# Reshaping a minibinder for an AraC/XylS-type domain

The target is an HTH araC/xylS-type domain-containing protein from Bacillota: MAQEVLFKYSEKVSQTKNKCYSKTIIFCKNYIYSHLYEDLNREAIAKAVNLNPSYLSVLFKKEVGISMSEYIQQTKINESINLLTFTNTSIHQICSLLNFTDQSYFTKIFRKFTGTTPKDYRERYHL

The starting design is a 71-residue minibinder: MSFEKELKKIKFKNKKEIKVFVLVQKSARKKNKKERKKAVKIFLKRVKKYKSLSKKNKKELEKLFKKFLKE

The site runs from the target's Y33, S34 and Y37, across N82, L83, F86 and T87, to L97 and the terminal L127. The binder meets it with helices 2, 3 and 4 and nearby loops. All structures and binding effects here are computed estimates that would need checking by experiment. Each mutant is made from the baseline, the best design so far, and compared with it.

## Helix 4 and the ends of helix 2

What happens with F to I at position 43 and S to K at position 52?

Prediction: The mutant is less likely to bind, by the model. In the baseline, F43 rests against the target's F86, and S52 against its Y33 and S34. Losing an aromatic partner or crowding a small residue's space could hurt, but the mutant cannot be placed reliably enough to tell.

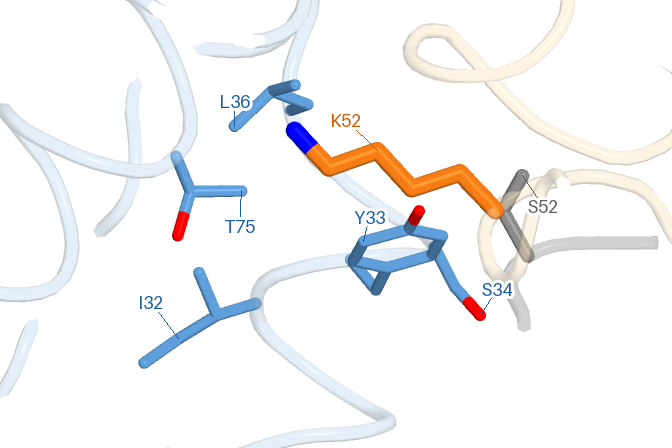
S to K at position 52, overlaid on the baseline pose near the target's Y33 and S34, with the old side chain gray, the new one orange and target residues blue. Here and below, any dashes link polar atoms that lie close in one sampled model; the text follows the consensus of the predictions, so the two can differ.

How about N to S at position 14, K to Y at 16, K to A at 30 and K to L at 31?

Prediction: Binding becomes far less likely, and the model finds no convincing arrangement. The baseline's N14 touches the target's Y37, while K30 only grazes its N88. Binder K16 hydrogen-bonds to the target backbone at Y37 and L97, and K31 does so at L127. Removing these lysines may release both ends of helix 2.

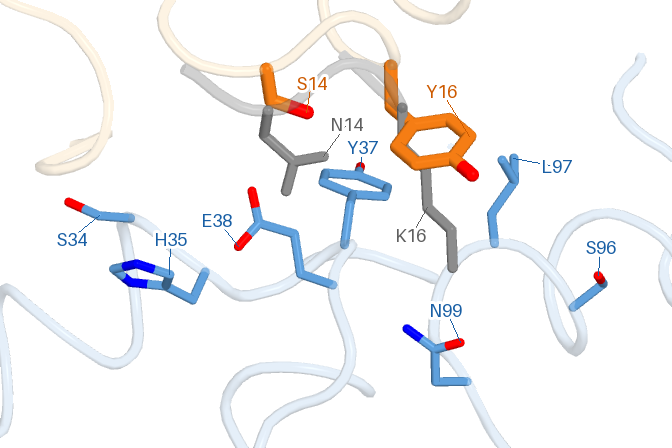
K to Y at position 16 and N to S at 14, near the target's Y37, E38 and L97.

What follows from Y to M at position 50 and S to D at 52?

Prediction: The model rates this pair less likely to bind, with an uncertain pose. Binder Y50 lies against the target's Y33 and hydrogen-bonds to its N82. Methionine lacks both ring and hydroxyl, and aspartate brings a charge toward that same Y33. Either could be responsible.

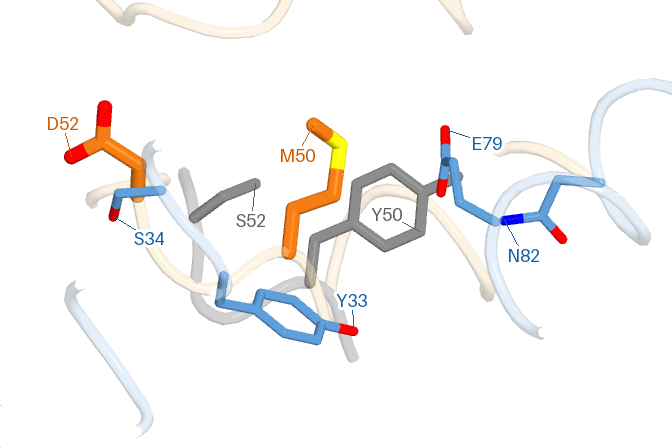
Y to M at position 50 and S to D at 52, overlaid on the baseline pose near the target's Y33 and N82.

What about K to R at position 13 and E to Q at 17?

Prediction: This mutant is far more likely to bind, by the model, and becomes the baseline. Binder K13 has no lasting contact, whereas R13 touches the target's S34 and hydrogen-bonds to it. Q17 keeps glutamate's contact with the target's Y37, minus the charge. Arginine's broad hydrogen-bonding tip may help, though the changes are not separated. Binder K16 gives up its bond to the target's L97.

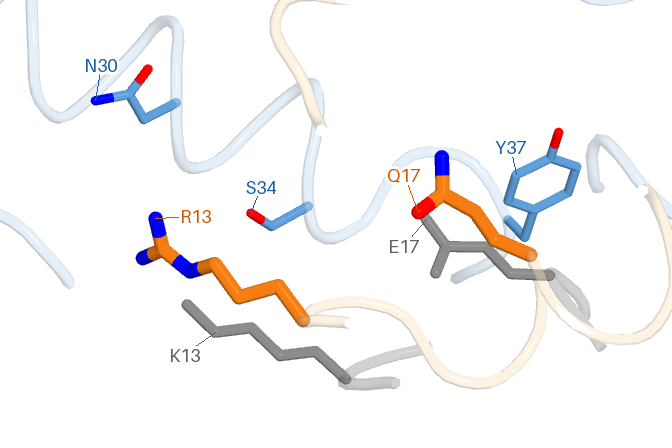
K to R at position 13 and E to Q at 17, beside the target's S34 and Y37.

What does S to T at position 52 do alone?

Prediction: The modelled chance of binding rises, and T52 is carried forward. Both residues sit against the target's Y33. Threonine's extra methyl group may fit the ring more snugly while keeping the side chain small and neutral.

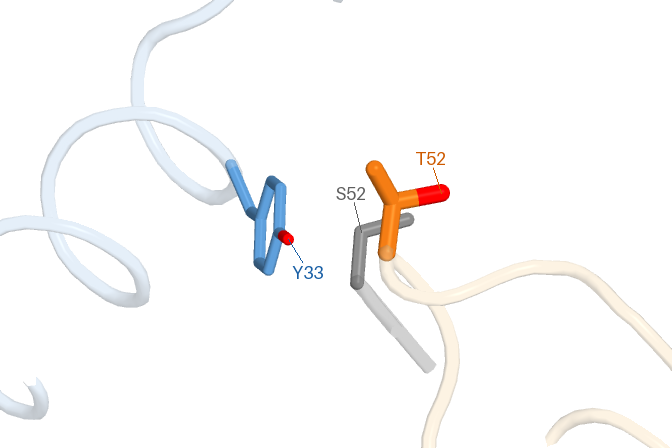
S to T at position 52, next to the target's Y33.

How does N to T at position 14 fare with K to Y at 48?

Prediction: The pair is much less likely to bind, by the model. Binder N14 hydrogen-bonds to the target's S34 backbone and touches S34 and Y37; T14 only brushes S34. Position 48 makes no stable contact with either side chain. Binder Y50 also loses hold of the target's N82, so the cost may extend beyond the loop.

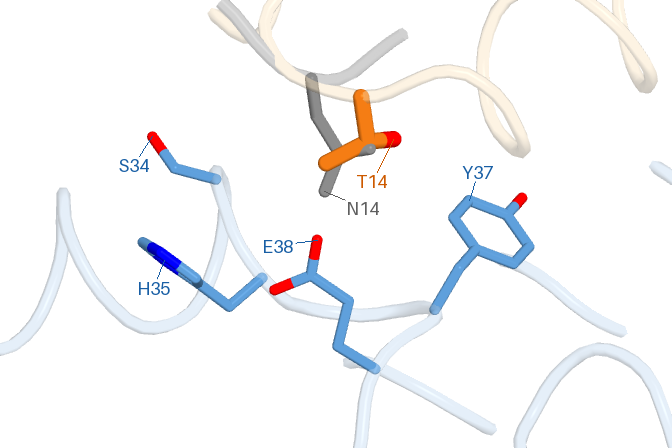
N to T at position 14 near the target's S34 and Y37, with the old binder overlaid on the new pose.

## Helix 3 and the binder's periphery

What comes of R to S at position 46?

Prediction: This single change makes binding far less likely in the model. Yet serine, like arginine, hydrogen-bonds to the target's N82 and touches its F86, so the contacts do not explain the drop. Arginine's length or charge may matter.

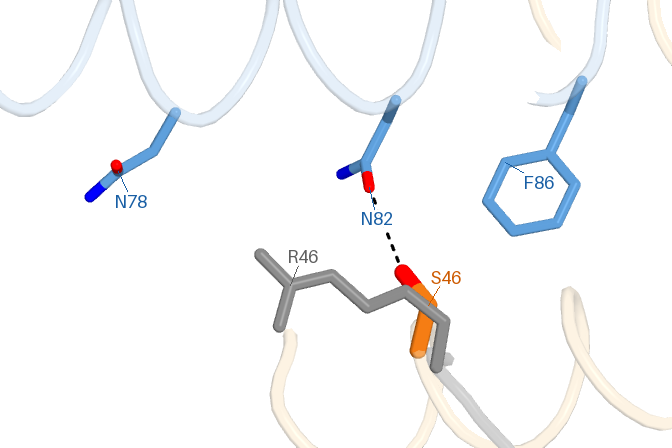
R to S at position 46, near the target's N82 and F86.

And I to E at position 42, with K to Y at 48?

Prediction: The model finds this mutant far less likely to bind. Binder E42 still meets the target's F86 and L127, but puts a charge where isoleucine offers hydrocarbon, which may be costly in this pose. Y48 again makes no lasting contact, and binder Y50 stops packing against the target's N82.

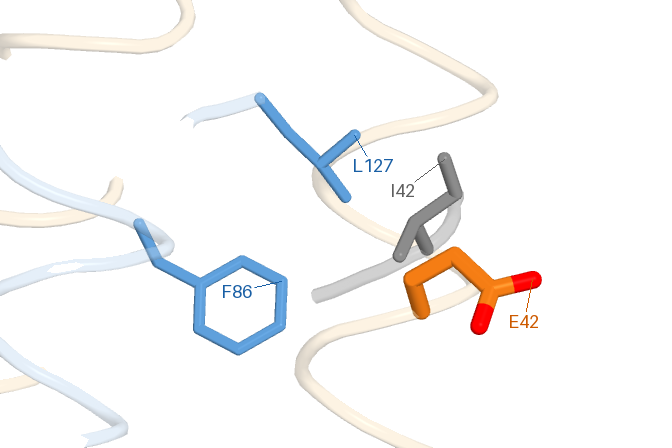
I to E at position 42, beside the target's F86 and L127.

What is the effect of K to E at position 59, in helix 5?

Prediction: The mutant is about as likely to bind, by the model, and the baseline stays. Neither side chain engages the target, which probably explains why reversing the charge matters so little.

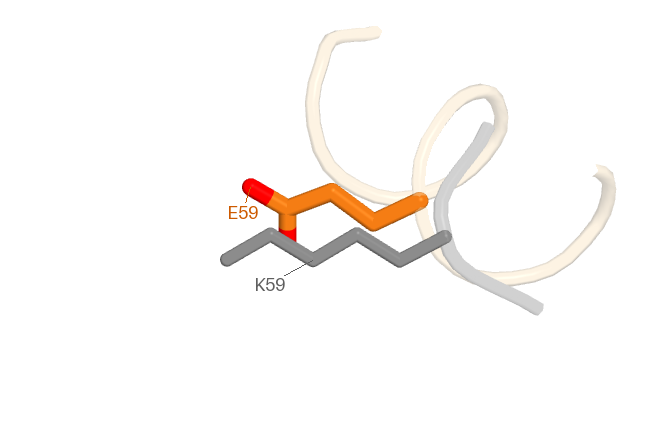
K to E at position 59, with no target residue close enough to draw.

## Along helix 2

How do R to V at position 13, L to M at 23, K to Q at 30 and K to H at 31 combine?

Prediction: Modelled binding is much less likely. Binder V13 still touches the target's S34, M23 its T87, and H31 keeps the bond to its L127. Q30 even gains a hydrogen bond to the target's N88. Binder N14 and Y50 lose some packing, but the contacts offer no clear cause for so large a fall.

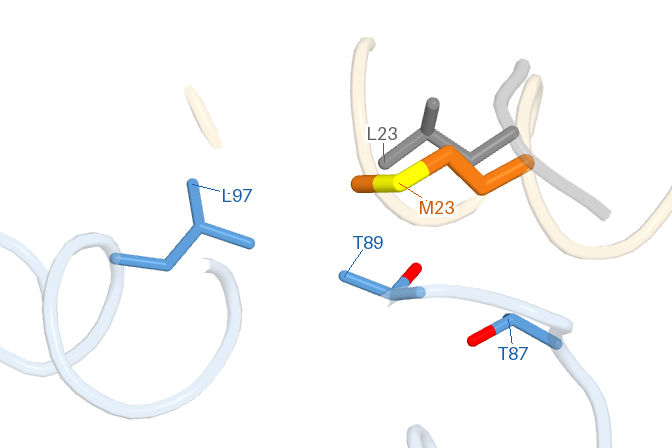
L to M at position 23, near the target's T87, T89 and L97.

What about R to K at position 13, V to T at 20, F to Y at 43 and K to H at 51?

Prediction: By the model, this mutant is far less likely to bind. Binder T20 trades valine's packing on the target's Y37 for hydrogen bonds to Y37 and E79, while still touching L83. K13 only skims the target's S34; Y43 and H51 keep their predecessors' partners. The new bonds may not repay burying a hydroxyl, though four changes share the result.

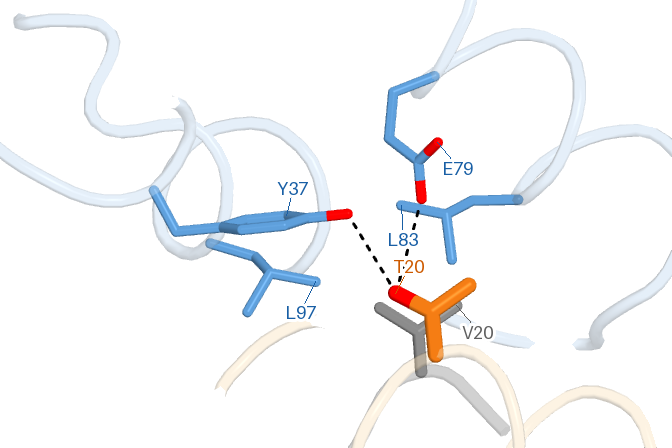
V to T at position 20, among the target's Y37, E79, L83 and L97.

What happens with V to A at position 24 and S to L at 27?

Prediction: The chance of binding drops sharply, and the model cannot settle on a pose. Binder V24 covers the target's F86 and T87, and S27 sits against that T87. Shrinking one and enlarging the other may spoil the helix's fit.

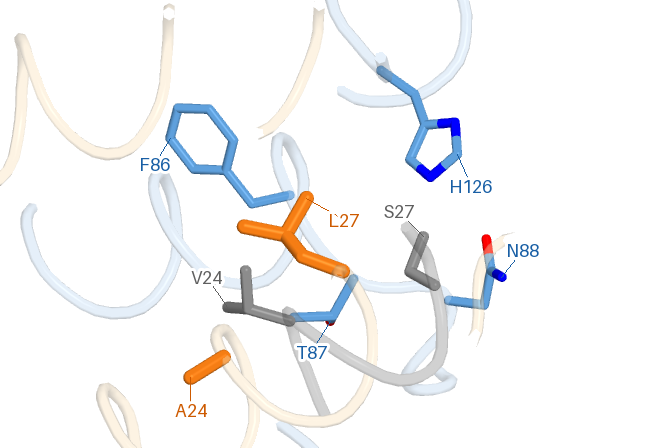
V to A at position 24 and S to L at 27, overlaid on the baseline pose near the target's F86 and T87.

## Around the start of helix 4

What follows from V to A at position 47, K to Y at 48, K to V at 49 and L to I at 61?

Prediction: This mutant is far more likely to bind, by the model, and all four changes enter the baseline. None of these positions has a stable contact beforehand, but now the pose shifts. Binder A47 meets the target's N82, Y48 nestles among its Y33, L36, T75 and E79, and V49 touches its Y37. The backbones of Y48 and V49 both hydrogen-bond to the target's E79, while I61 stays out of contact.

Binder R13 also gains a salt bridge to the target's E38, and N14 moves its backbone-directed bond from the target's S34 to Y37. Since Y48 finds no partner in two earlier mutants, its fit probably depends on the accompanying changes.

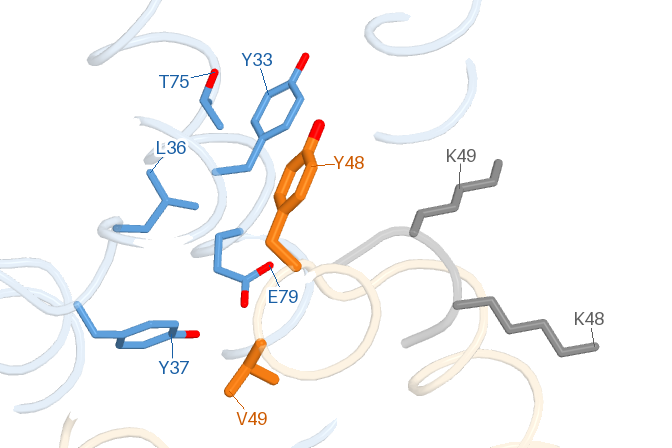
K to Y at position 48 and K to V at 49 near the target's Y33, Y37 and E79, with the old binder overlaid on the new pose.

How do A to V at position 47 and T to S at 52 fare?

Prediction: Restoring these starting residues makes binding less likely in the model. Both keep their partners: the target's N82 for position 47, and its Y33 and S34 for 52. Elsewhere, binder V20 loses the target's L97, and A39 its F86. The result agrees with the earlier preference for threonine, though valine's bulk may contribute.

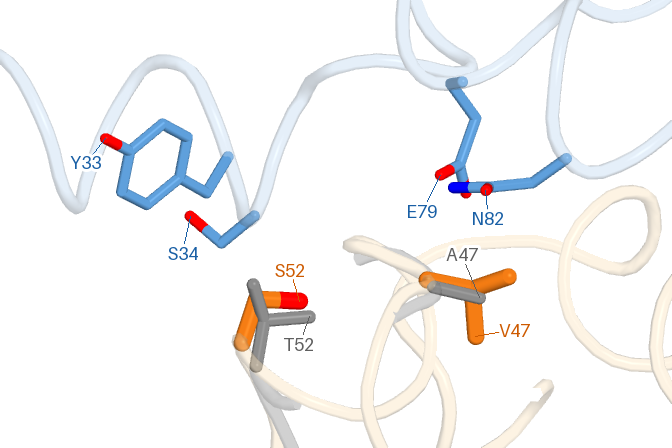
A to V at position 47 and T to S at 52, near the target's Y33, S34 and N82.

## Across the whole face

What about V to L at position 20, L to I at 23, F to Q at 43 and Y to F at 48?

Prediction: The mutant is much less likely to bind, by the model, and has no dependable pose. Binder V20 and L23 normally cover the target's Y37, L83, L97, T87 and T89, so even similar side chains might misfit. Position 43 also loses its ring beside the target's F86, and 48 its hydroxyl. No single change can be blamed.

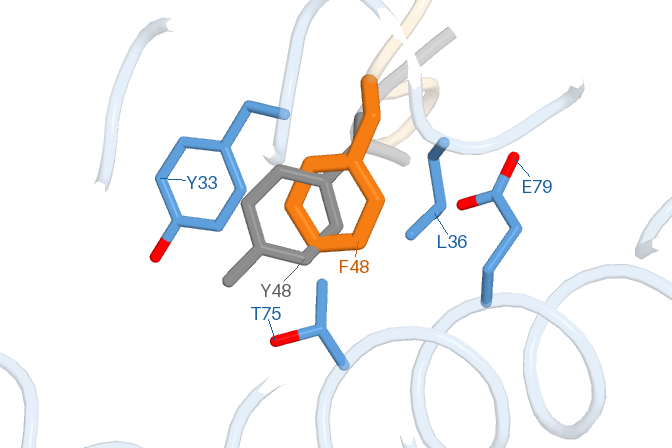
Y to F at position 48, near the target's Y33, L36, T75 and E79.

What comes of N to T at position 14, K to Q at 19, S to G at 27 and I to E at 42?

Prediction: The modelled likelihood of binding is essentially unchanged, and the baseline stays. Binder T14 loses a hydrogen bond but packs against the target's Y37 and E38. Q19 settles against the target's L97, G27 leaves its T87, and E42 stays on its F86. T14 and E42 each appear in an earlier large loss, so their effects may depend on pose or be offset here.

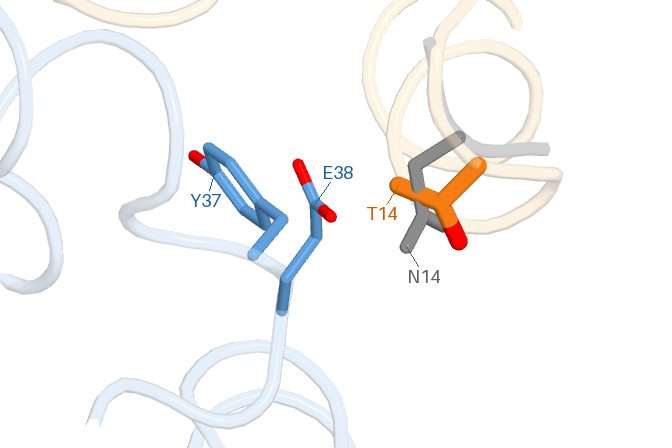
N to T at position 14, beside the target's Y37 and E38.

How do K to N at position 19, V to Y at 20, S to Y at 27 and A to L at 39 combine?

Prediction: Binding is far less likely, according to the model. Binder Y27 reaches the target's F86, T87 and N88 and bonds to its L127 backbone, while L39 stays on F86. However, Y20 swaps the target's L97 for E79, N19 loses its faint contacts, and R13's salt bridge disappears. The added bulk may unseat helix 2.

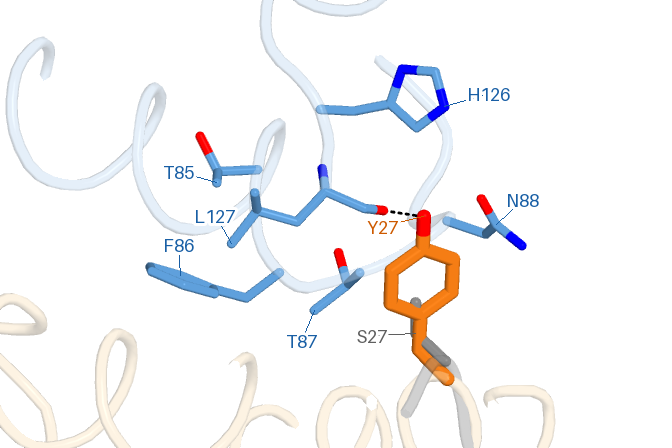
S to Y at position 27, near the target's F86, T87, N88 and L127.

## What this target wants

The best design overall is the current baseline: MSFEKELKKIKFRNKKQIKVFVLVQKSARKKNKKERKKAVKIFLKRAYVYKTLSKKNKKEIEKLFKKFLKE

It carries R13, Q17, A47, Y48, V49, T52 and I61. By the model, it is far more likely to bind than the start, and its interface is predicted with confidence.

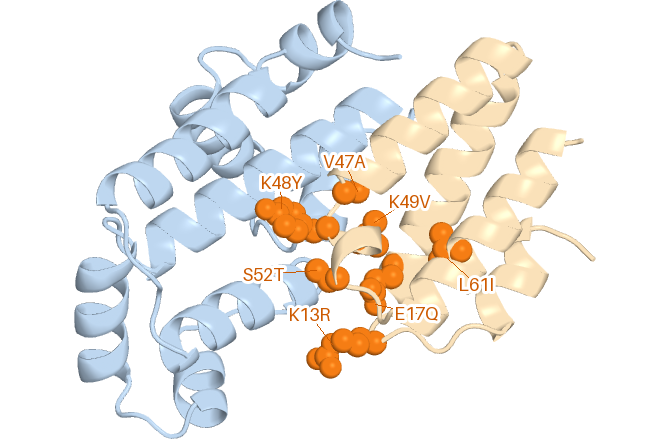
The final complex, with the target pale blue, the binder pale orange and side chains that differ from the start as orange spheres.

The predictions favor a hydrophobic middle: binder V20 against the target's Y37, L83 and L97, L23 against its T87 and T89, and A39, I42 and F43 around its F86. They also favor A47, Y48 and V49 as a set, with the tyrosine beside the target's Y33 and two backbone bonds to its E79. Small, neutral threonine suits position 52.

At the edges, the favored design uses long, basic side chains: R13 for the target's H35 and E38, K16 for its S96 and N99, and K31 for its L127. The predictions argue against shortening binder R46 to serine, at least in the earlier pose. Bulk at position 27 and replacements for V20 or F43 also look risky, though these are only tested alongside other changes.